# Fitting an antibody Fv to the helical face of YaaL

The surface this antibody Fv covered on YaaL, from Salisediminibacterium, was mostly helical, with aromatic and aliphatic patches set among many arginines and lysines. All structures and binding outcomes below came from computation; none was measured.

Target sequence: MFSRKGKMRREKDAELIALLDRFKRQADEQDARIHQSVNASPEIERQSKLARAKYYFLLREARHRRTRFQ

Starting Fv: VH: EVQLVESGGGLVKPGGSLRLSCAASGFTFSDEWMNWVRQAPGKGLEWVGRIGSKSSNYPTDYAAPVKGRFTISRDDSKNTLYLQMNSLKSEDTAVYYCTTEILNLSSPEFREYWGQGTLVTVSS VL: QSVLTQPPSVSGAPGQRVTISCTGSSSNIGGDVVFYWYQQLPGTAPKLIIYGDDVRPSGVPDRFSASKSGPSASLAITGLQAEDEADYYCQSFDLSSPDNEVFGTGTKVTVL

Predicted structure:
């Protein structure tokens, strides 16, 4: 039962968690950038929204991961 | 404007069966994953299970205490989620909620919606 | 089966800060667990107030905050108000565990 497939799944799950953490940090950094700006440009606001959207998408995918791949 | 409304709760004897429904409105139901969560009277929350979206080809997963006894299904043409409960036990007595998380990538915005719940009582 | 332990109750006077701990009891302690927090007002369904460890959904006051440290998560409520009197639940999911989503045991917050 504890096959090479199970080990490979655990390795992919660890990669997903690391990516989730990275996207969260990027979103938080962009939020801080907006907070520190006197007049945030449209490009800075777009980058902040994009970083947060990527994080939200990945968070939802991570939550569904186990069900999808059982 | 998103709404989830559970129904079908009631009194049932141990060993019996019951089917719960969750009527959804205000969003594209087929796009979203749906969950069941329960709460025994005076107790905490317990996740029951989940069914995926149409694009995910409807995968299901269940909490250990209900696996093999409960079946989650959905009818996207009726915007309705179902929970078929068989071999009911006294510890299944709870208010049952349906829930969904909705992500708007444009805003972006992440929200989670819950119905009002429906009470299931398993008693002899 | 995983258990997330919370204190059964905490209390504070209006304007004070209270914190609620949430700790895994066994096999799901680690950095690959994501925490959510819920508020349940009397007679109502739970409401999500924190997701992704420390992010507030739109409309949740900034006096609610959360953090994670190792195997534990914490919810803080500052400027405590009467309407904060409710039950609070943490929830986690763990990609590396056979268990699915786990709710904490719940904490009743009382405003004195």

Numbering is sequential along each chain. Each round was compared with the parent, meaning the best design so far.

## The light-chain loops and the pocket around target Arg63

Round 1 combined light-chain D54Y, V55T and F93S and was predicted to impair binding. Asp54 had formed a salt bridge with target Lys24, Val55 had grazed the Tyr56 area, and Phe93 had rested against Leu59, Ala62 and Arg63. The variant could not be placed reliably, but losing the charge pair or the ring could explain the result.

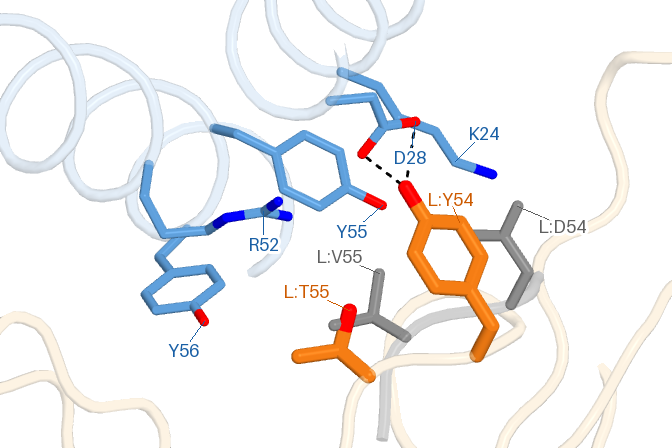
Light-chain V55T and D54Y near target Lys24 and Tyr56, with old side chains gray, new ones orange and target residues blue. The close-ups each come from a single predicted structure, whose polar contacts are dashed; the text goes by what most predictions agree on, which may be fewer bonds.

In round 2, light-chain D99H weakened the modelled interaction. Asp99 had only brushed target Arg66, and the variant's pose was uncertain. Removing a negative charge near arginine may have mattered, though so faint a contact explains little.

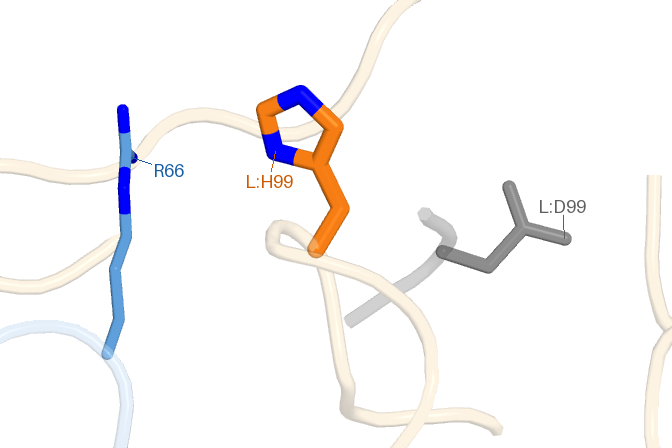
Light-chain D99H beside target Arg66.

Round 3, heavy-chain W33Q with light-chain Q91D, came out far behind in the prediction. Trp33 had lain against target His64, Thr67 and Arg68, while Gln91 hydrogen-bonded to Arg63. No dependable pose emerged. Glutamine lacks tryptophan's broad face and the shorter aspartate may have fallen short of Arg63, but the effects could not be separated.

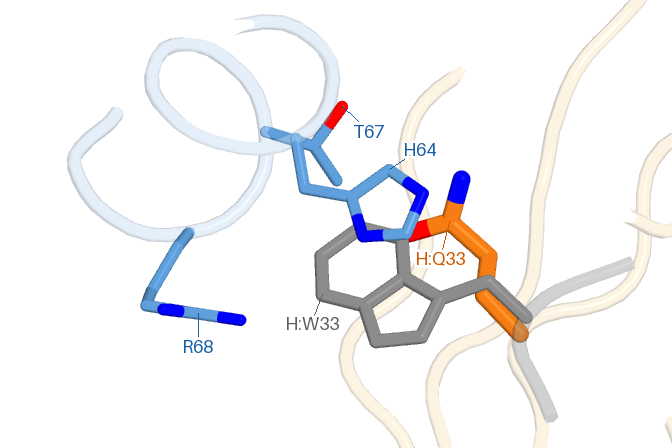
Heavy-chain W33Q, laid onto the parent's pose, with target His64, Thr67 and Arg68.

## CDR-H3 on the helix

Heavy-chain P108D, alone in round 4, produced a large predicted loss. Pro108 had nestled against target Lys49, Arg52, Ala53 and Tyr56. The variant's placement was unresolved, but the basic neighbors evidently did not make this a good site for aspartate. Proline probably supplied both nonpolar contact and loop rigidity.

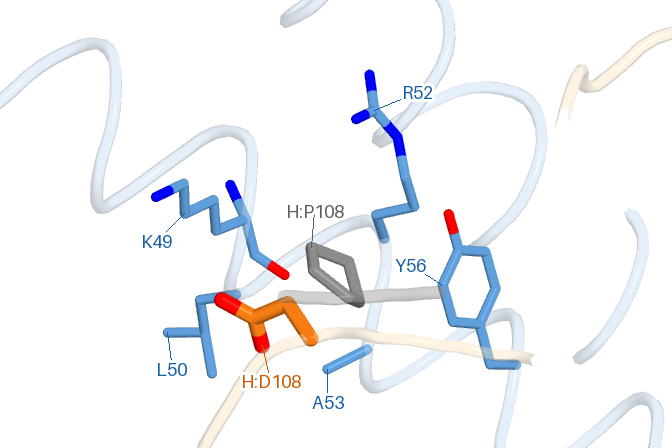
Heavy-chain P108D among target Lys49, Arg52, Ala53 and Tyr56.

## CDR-L3 and the Ile17 patch

With light-chain V34I, L95D and D99E in round 5, the modelled interaction got much weaker. Val34 had lightly touched target Leu20 and Leu59, and Asp99 had skimmed Arg66. Leu95 had sat against Asp13, Leu16, Ile17, Ala62 and Arg65. Putting a charge into that partly greasy site was the likeliest cost, though the mutations came together and gave no trustworthy pose.

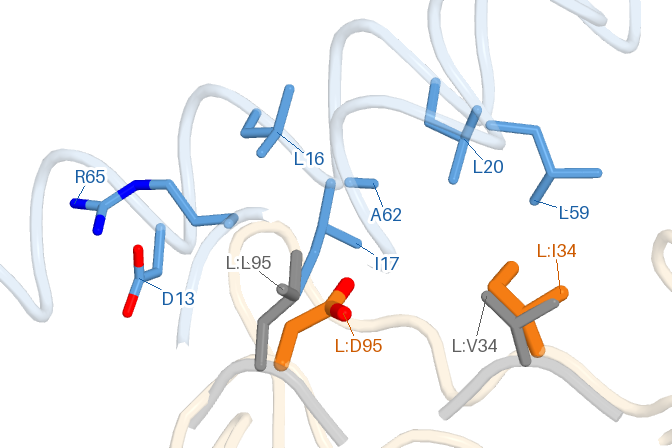
Light-chain L95D and V34I, laid onto the parent's pose, near target Leu16, Ile17, Leu20 and Leu59.

Round 6 tried light-chain S96R, which was predicted to improve binding and became the parent. Ser96 had made no lasting contact, whereas arginine reached target Ile17, presumably with its aliphatic stem. Backbone hydrogen bonds appeared from heavy-chain Thr60 to target Gln70 and from light-chain Ser97 to Arg66. Heavy-chain Asp61 lost its Arg66 salt bridge and Gln70 packing, so the gain may have involved a wider adjustment.

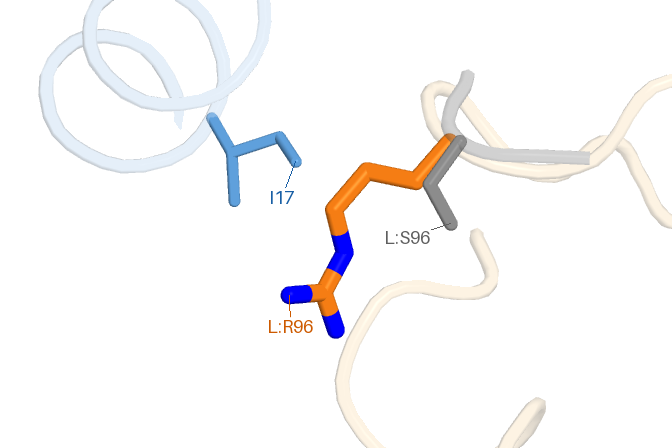
Light-chain S96R beside target Ile17.

## The heavy-chain rim

Round 7's heavy-chain S56Y, S107V and E109L underperformed in silico. Ser56 had been marginally near target Arg68, and its replacement hydrogen-bonded to Glu61. Positions 107 and 109 stayed at the fringes of Lys49 and Tyr56, so their new nonpolar groups found little to cover. The heavy-chain Thr60 bond to Gln70 and light-chain Leu95 contact with Leu16 disappeared, perhaps outweighing the new bond.

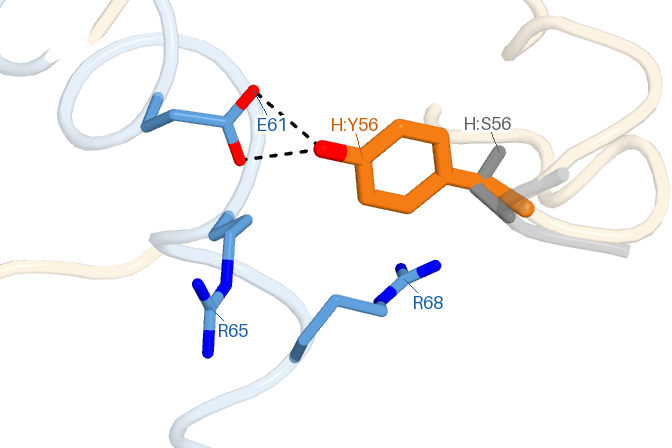
Heavy-chain S56Y with target Glu61, Arg65 and Arg68.

## The nonpolar contacts at Tyr56, Phe57 and Ile17

Round 8 brought heavy-chain L105F together with light-chain Y51L and L95I, and came out ahead in the prediction. Leu105 had touched target Ala53, while Phe105 met Phe57. Leu51 kept the packing against Tyr56 without tyrosine's hydrogen bond. Ile95 held Leu16 and Ile17 but let go of Ala62. Better nonpolar fit was a plausible cause, with no single mutation isolated, and all three were carried forward.

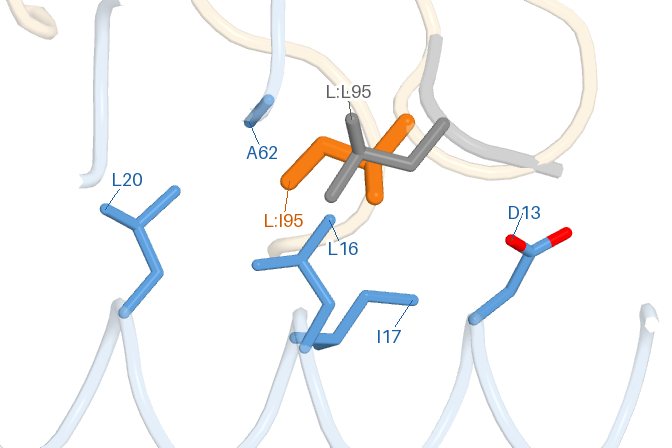
Light-chain L95I among target Leu16, Ile17 and Ala62.

Heavy-chain L103V and light-chain D32G gave a predicted gain in round 9, and both were kept. Val103 retained target Tyr56 and Arg60 but no longer reached Phe57. Gly32 only skimmed Ile17, where aspartate had pressed against it, and light-chain Ile95 picked up Ala62. Taking a carboxylate off a hydrophobic residue may have helped, as might the extra room.

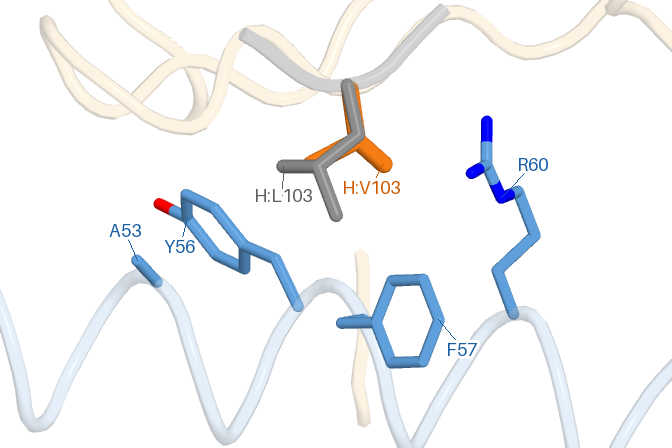
Heavy-chain L103V near target Tyr56, Phe57 and Arg60.

## The heavy-chain aromatics and target Arg63

In round 10, heavy-chain W33F and V103L left predicted binding about level, so the parent stayed. Phe33 covered target His64, Thr67 and Arg68 as tryptophan had, suggesting a smaller ring could serve. Leu103 regained Phe57, while heavy-chain Phe105 lost Ala53. New polar contacts, including the restored salt bridge from heavy-chain Asp61 to Arg66, brought no net benefit.

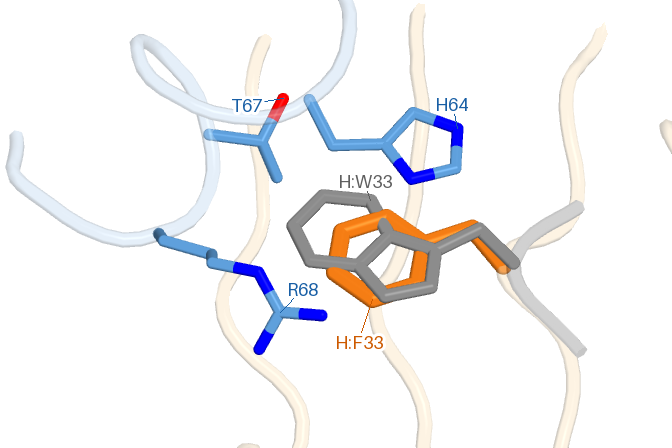
Heavy-chain W33F against target His64, Thr67 and Arg68.

Round 11 paired heavy-chain F110V with light-chain Q91Y and made no real difference in silico; neither was kept. Valine still contacted target Tyr56, and Tyr91 preserved the hydrogen bond to Arg63 while adding packing. Elsewhere, heavy-chain Glu32 lost its Arg60 salt bridge, and heavy-chain Arg50 traded a like-charge approach to Arg63 for one to Arg66. Gains and losses may have cancelled.

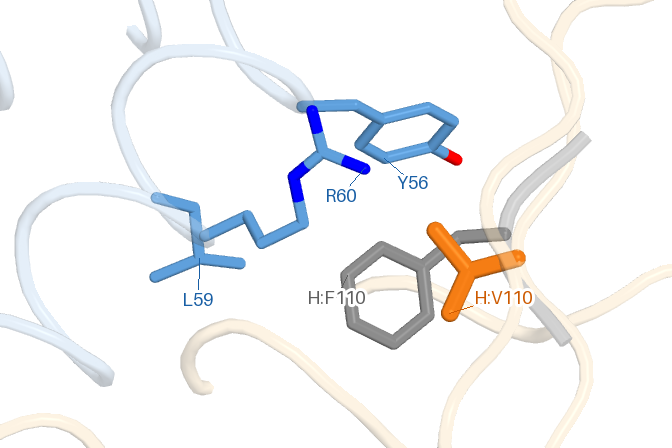
Heavy-chain F110V near target Tyr56, Leu59 and Arg60.

## The edges of the footprint

Light-chain V55Q, in round 12, roughly tied with the parent in the prediction and was not adopted. It exchanged packing against target Tyr56 for a hydrogen bond to Arg52. Light-chain Gly52 gained a backbone bond to Tyr55, but heavy-chain Pro108 lost Tyr56, apparently an even trade.

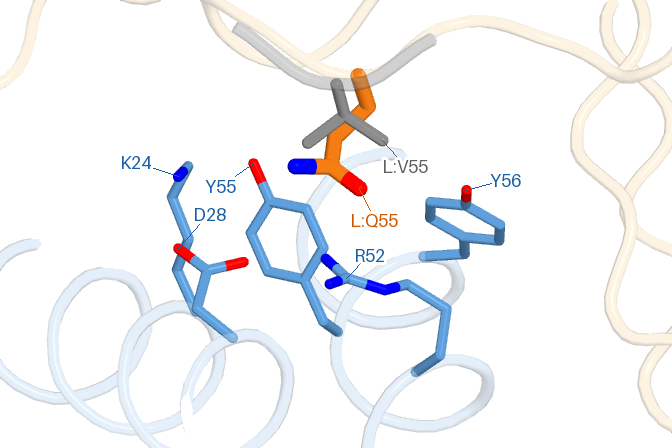
Light-chain V55Q near target Arg52, Tyr55 and Tyr56.

The modelled interaction hardly changed with light-chain G31D in round 13, and glycine stayed. Aspartate turned a glancing contact with target Ile17 into a firmer one, but a carboxylate has little to offer that hydrocarbon side chain.

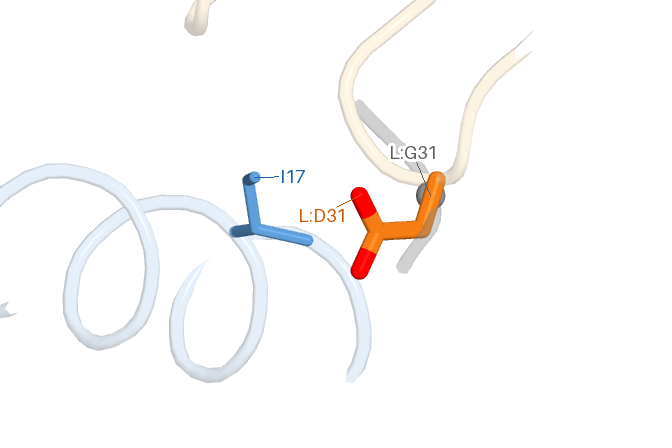
Light-chain G31D beside target Ile17.

Round 14's heavy-chain I102Y was likewise neutral in the prediction and left behind. Ile102 had just grazed target Arg60, and tyrosine found no stable partner. Heavy-chain Glu101 lost its hydrogen bond to His64 and light-chain Val55 its Tyr56 contact, without evident cost.

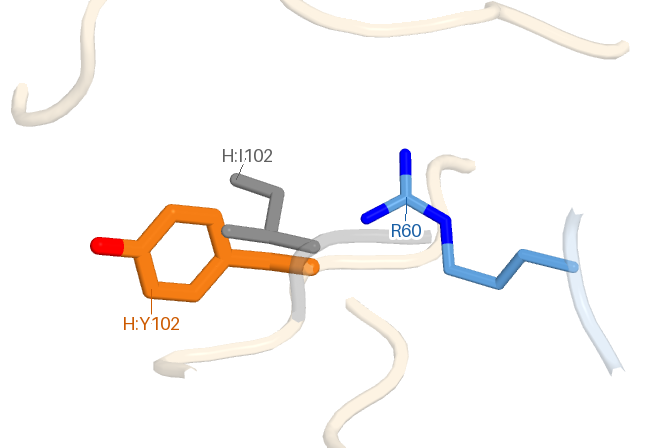
Heavy-chain I102Y near target Arg60.

## The light-chain contacts at Lys24 and Leu59

For round 15, light-chain D54W and F93Y were predicted to impair binding severely and were dropped. Trp54 lay against target Lys24 and Asp28, giving up the Lys24 salt bridge but also an unfavorable approach to Asp28; light-chain Asp53 paired with Lys24 instead. Tyr93 kept Ala62 and Arg63 but lost Leu59, and heavy-chain Glu101 no longer packed against Arg63. The added hydroxyl may have disturbed this pocket. As in round 1, positions 54 and 93 changed together, so neither could be singled out.

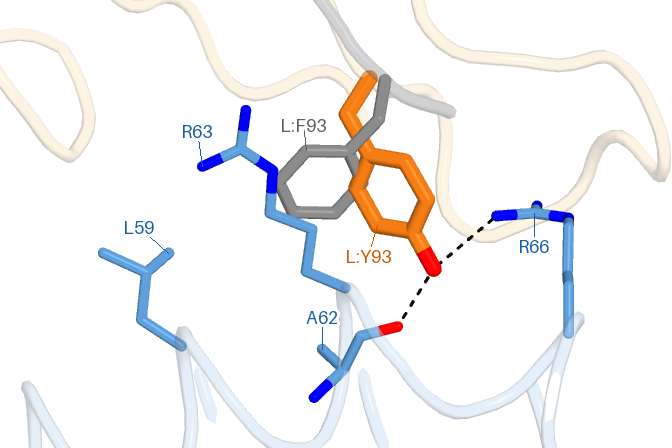
Light-chain F93Y among target Leu59, Ala62, Arg63 and Arg66.

## What this target wants from a binder

The best design was the round 9 variant, carrying heavy-chain L103V and L105F and light-chain D32G, Y51L, L95I and S96R. It came out far ahead of the start in the prediction, with a confidently modelled interface in which heavy-chain Phe105 rested on target Leu50 and Ala53.

Best design: VH: EVQLVESGGGLVKPGGSLRLSCAASGFTFSDEWMNWVRQAPGKGLEWVGRIGSKSSNYPTDYAAPVKGRFTISRDDSKNTLYLQMNSLKSEDTAVYYCTTEIVNFSSPEFREYWGQGTLVTVSS VL: QSVLTQPPSVSGAPGQRVTISCTGSSSNIGGGVVFYWYQQLPGTAPKLIILGDDVRPSGVPDRFSASKSGPSASLAITGLQAEDEADYYCQSFDIRSPDNEVFGTGTKVTVL

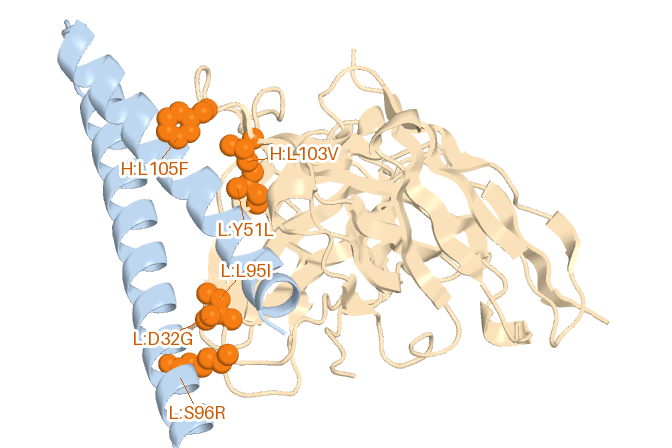
The whole final complex, with the target pale blue, the binder pale orange and side chains that differ from the start as orange spheres.

The predictions favored nonpolar cover for the target's Ala53 and Tyr56 region, supplied by heavy-chain Pro108, Phe105, a hydrophobic residue at 103 and at 110, and light-chain Leu51. Over Leu16 and Ile17 they favored an aliphatic side chain at light-chain 95 and arginine's long reach at 96. The best designs also kept an aromatic ring at heavy-chain 33 against His64, Thr67 and Arg68, and light-chain Phe93 against Leu59 and Ala62.

Target Arg63 anchored the modelled polar network, pairing with heavy-chain Glu101 and Glu112 and light-chain Glu101, plus a neutral hydrogen-bonding residue at light-chain 91. Those glutamates were never varied, so their importance was inferred from contacts alone.

The predictions argued against adding acids simply because the target is basic, most clearly at heavy-chain 108 and probably at light-chain 95. They also disfavored replacing light-chain Asp54 and Phe93 together, and gave no reward for extra bulk at the heavy-chain rim.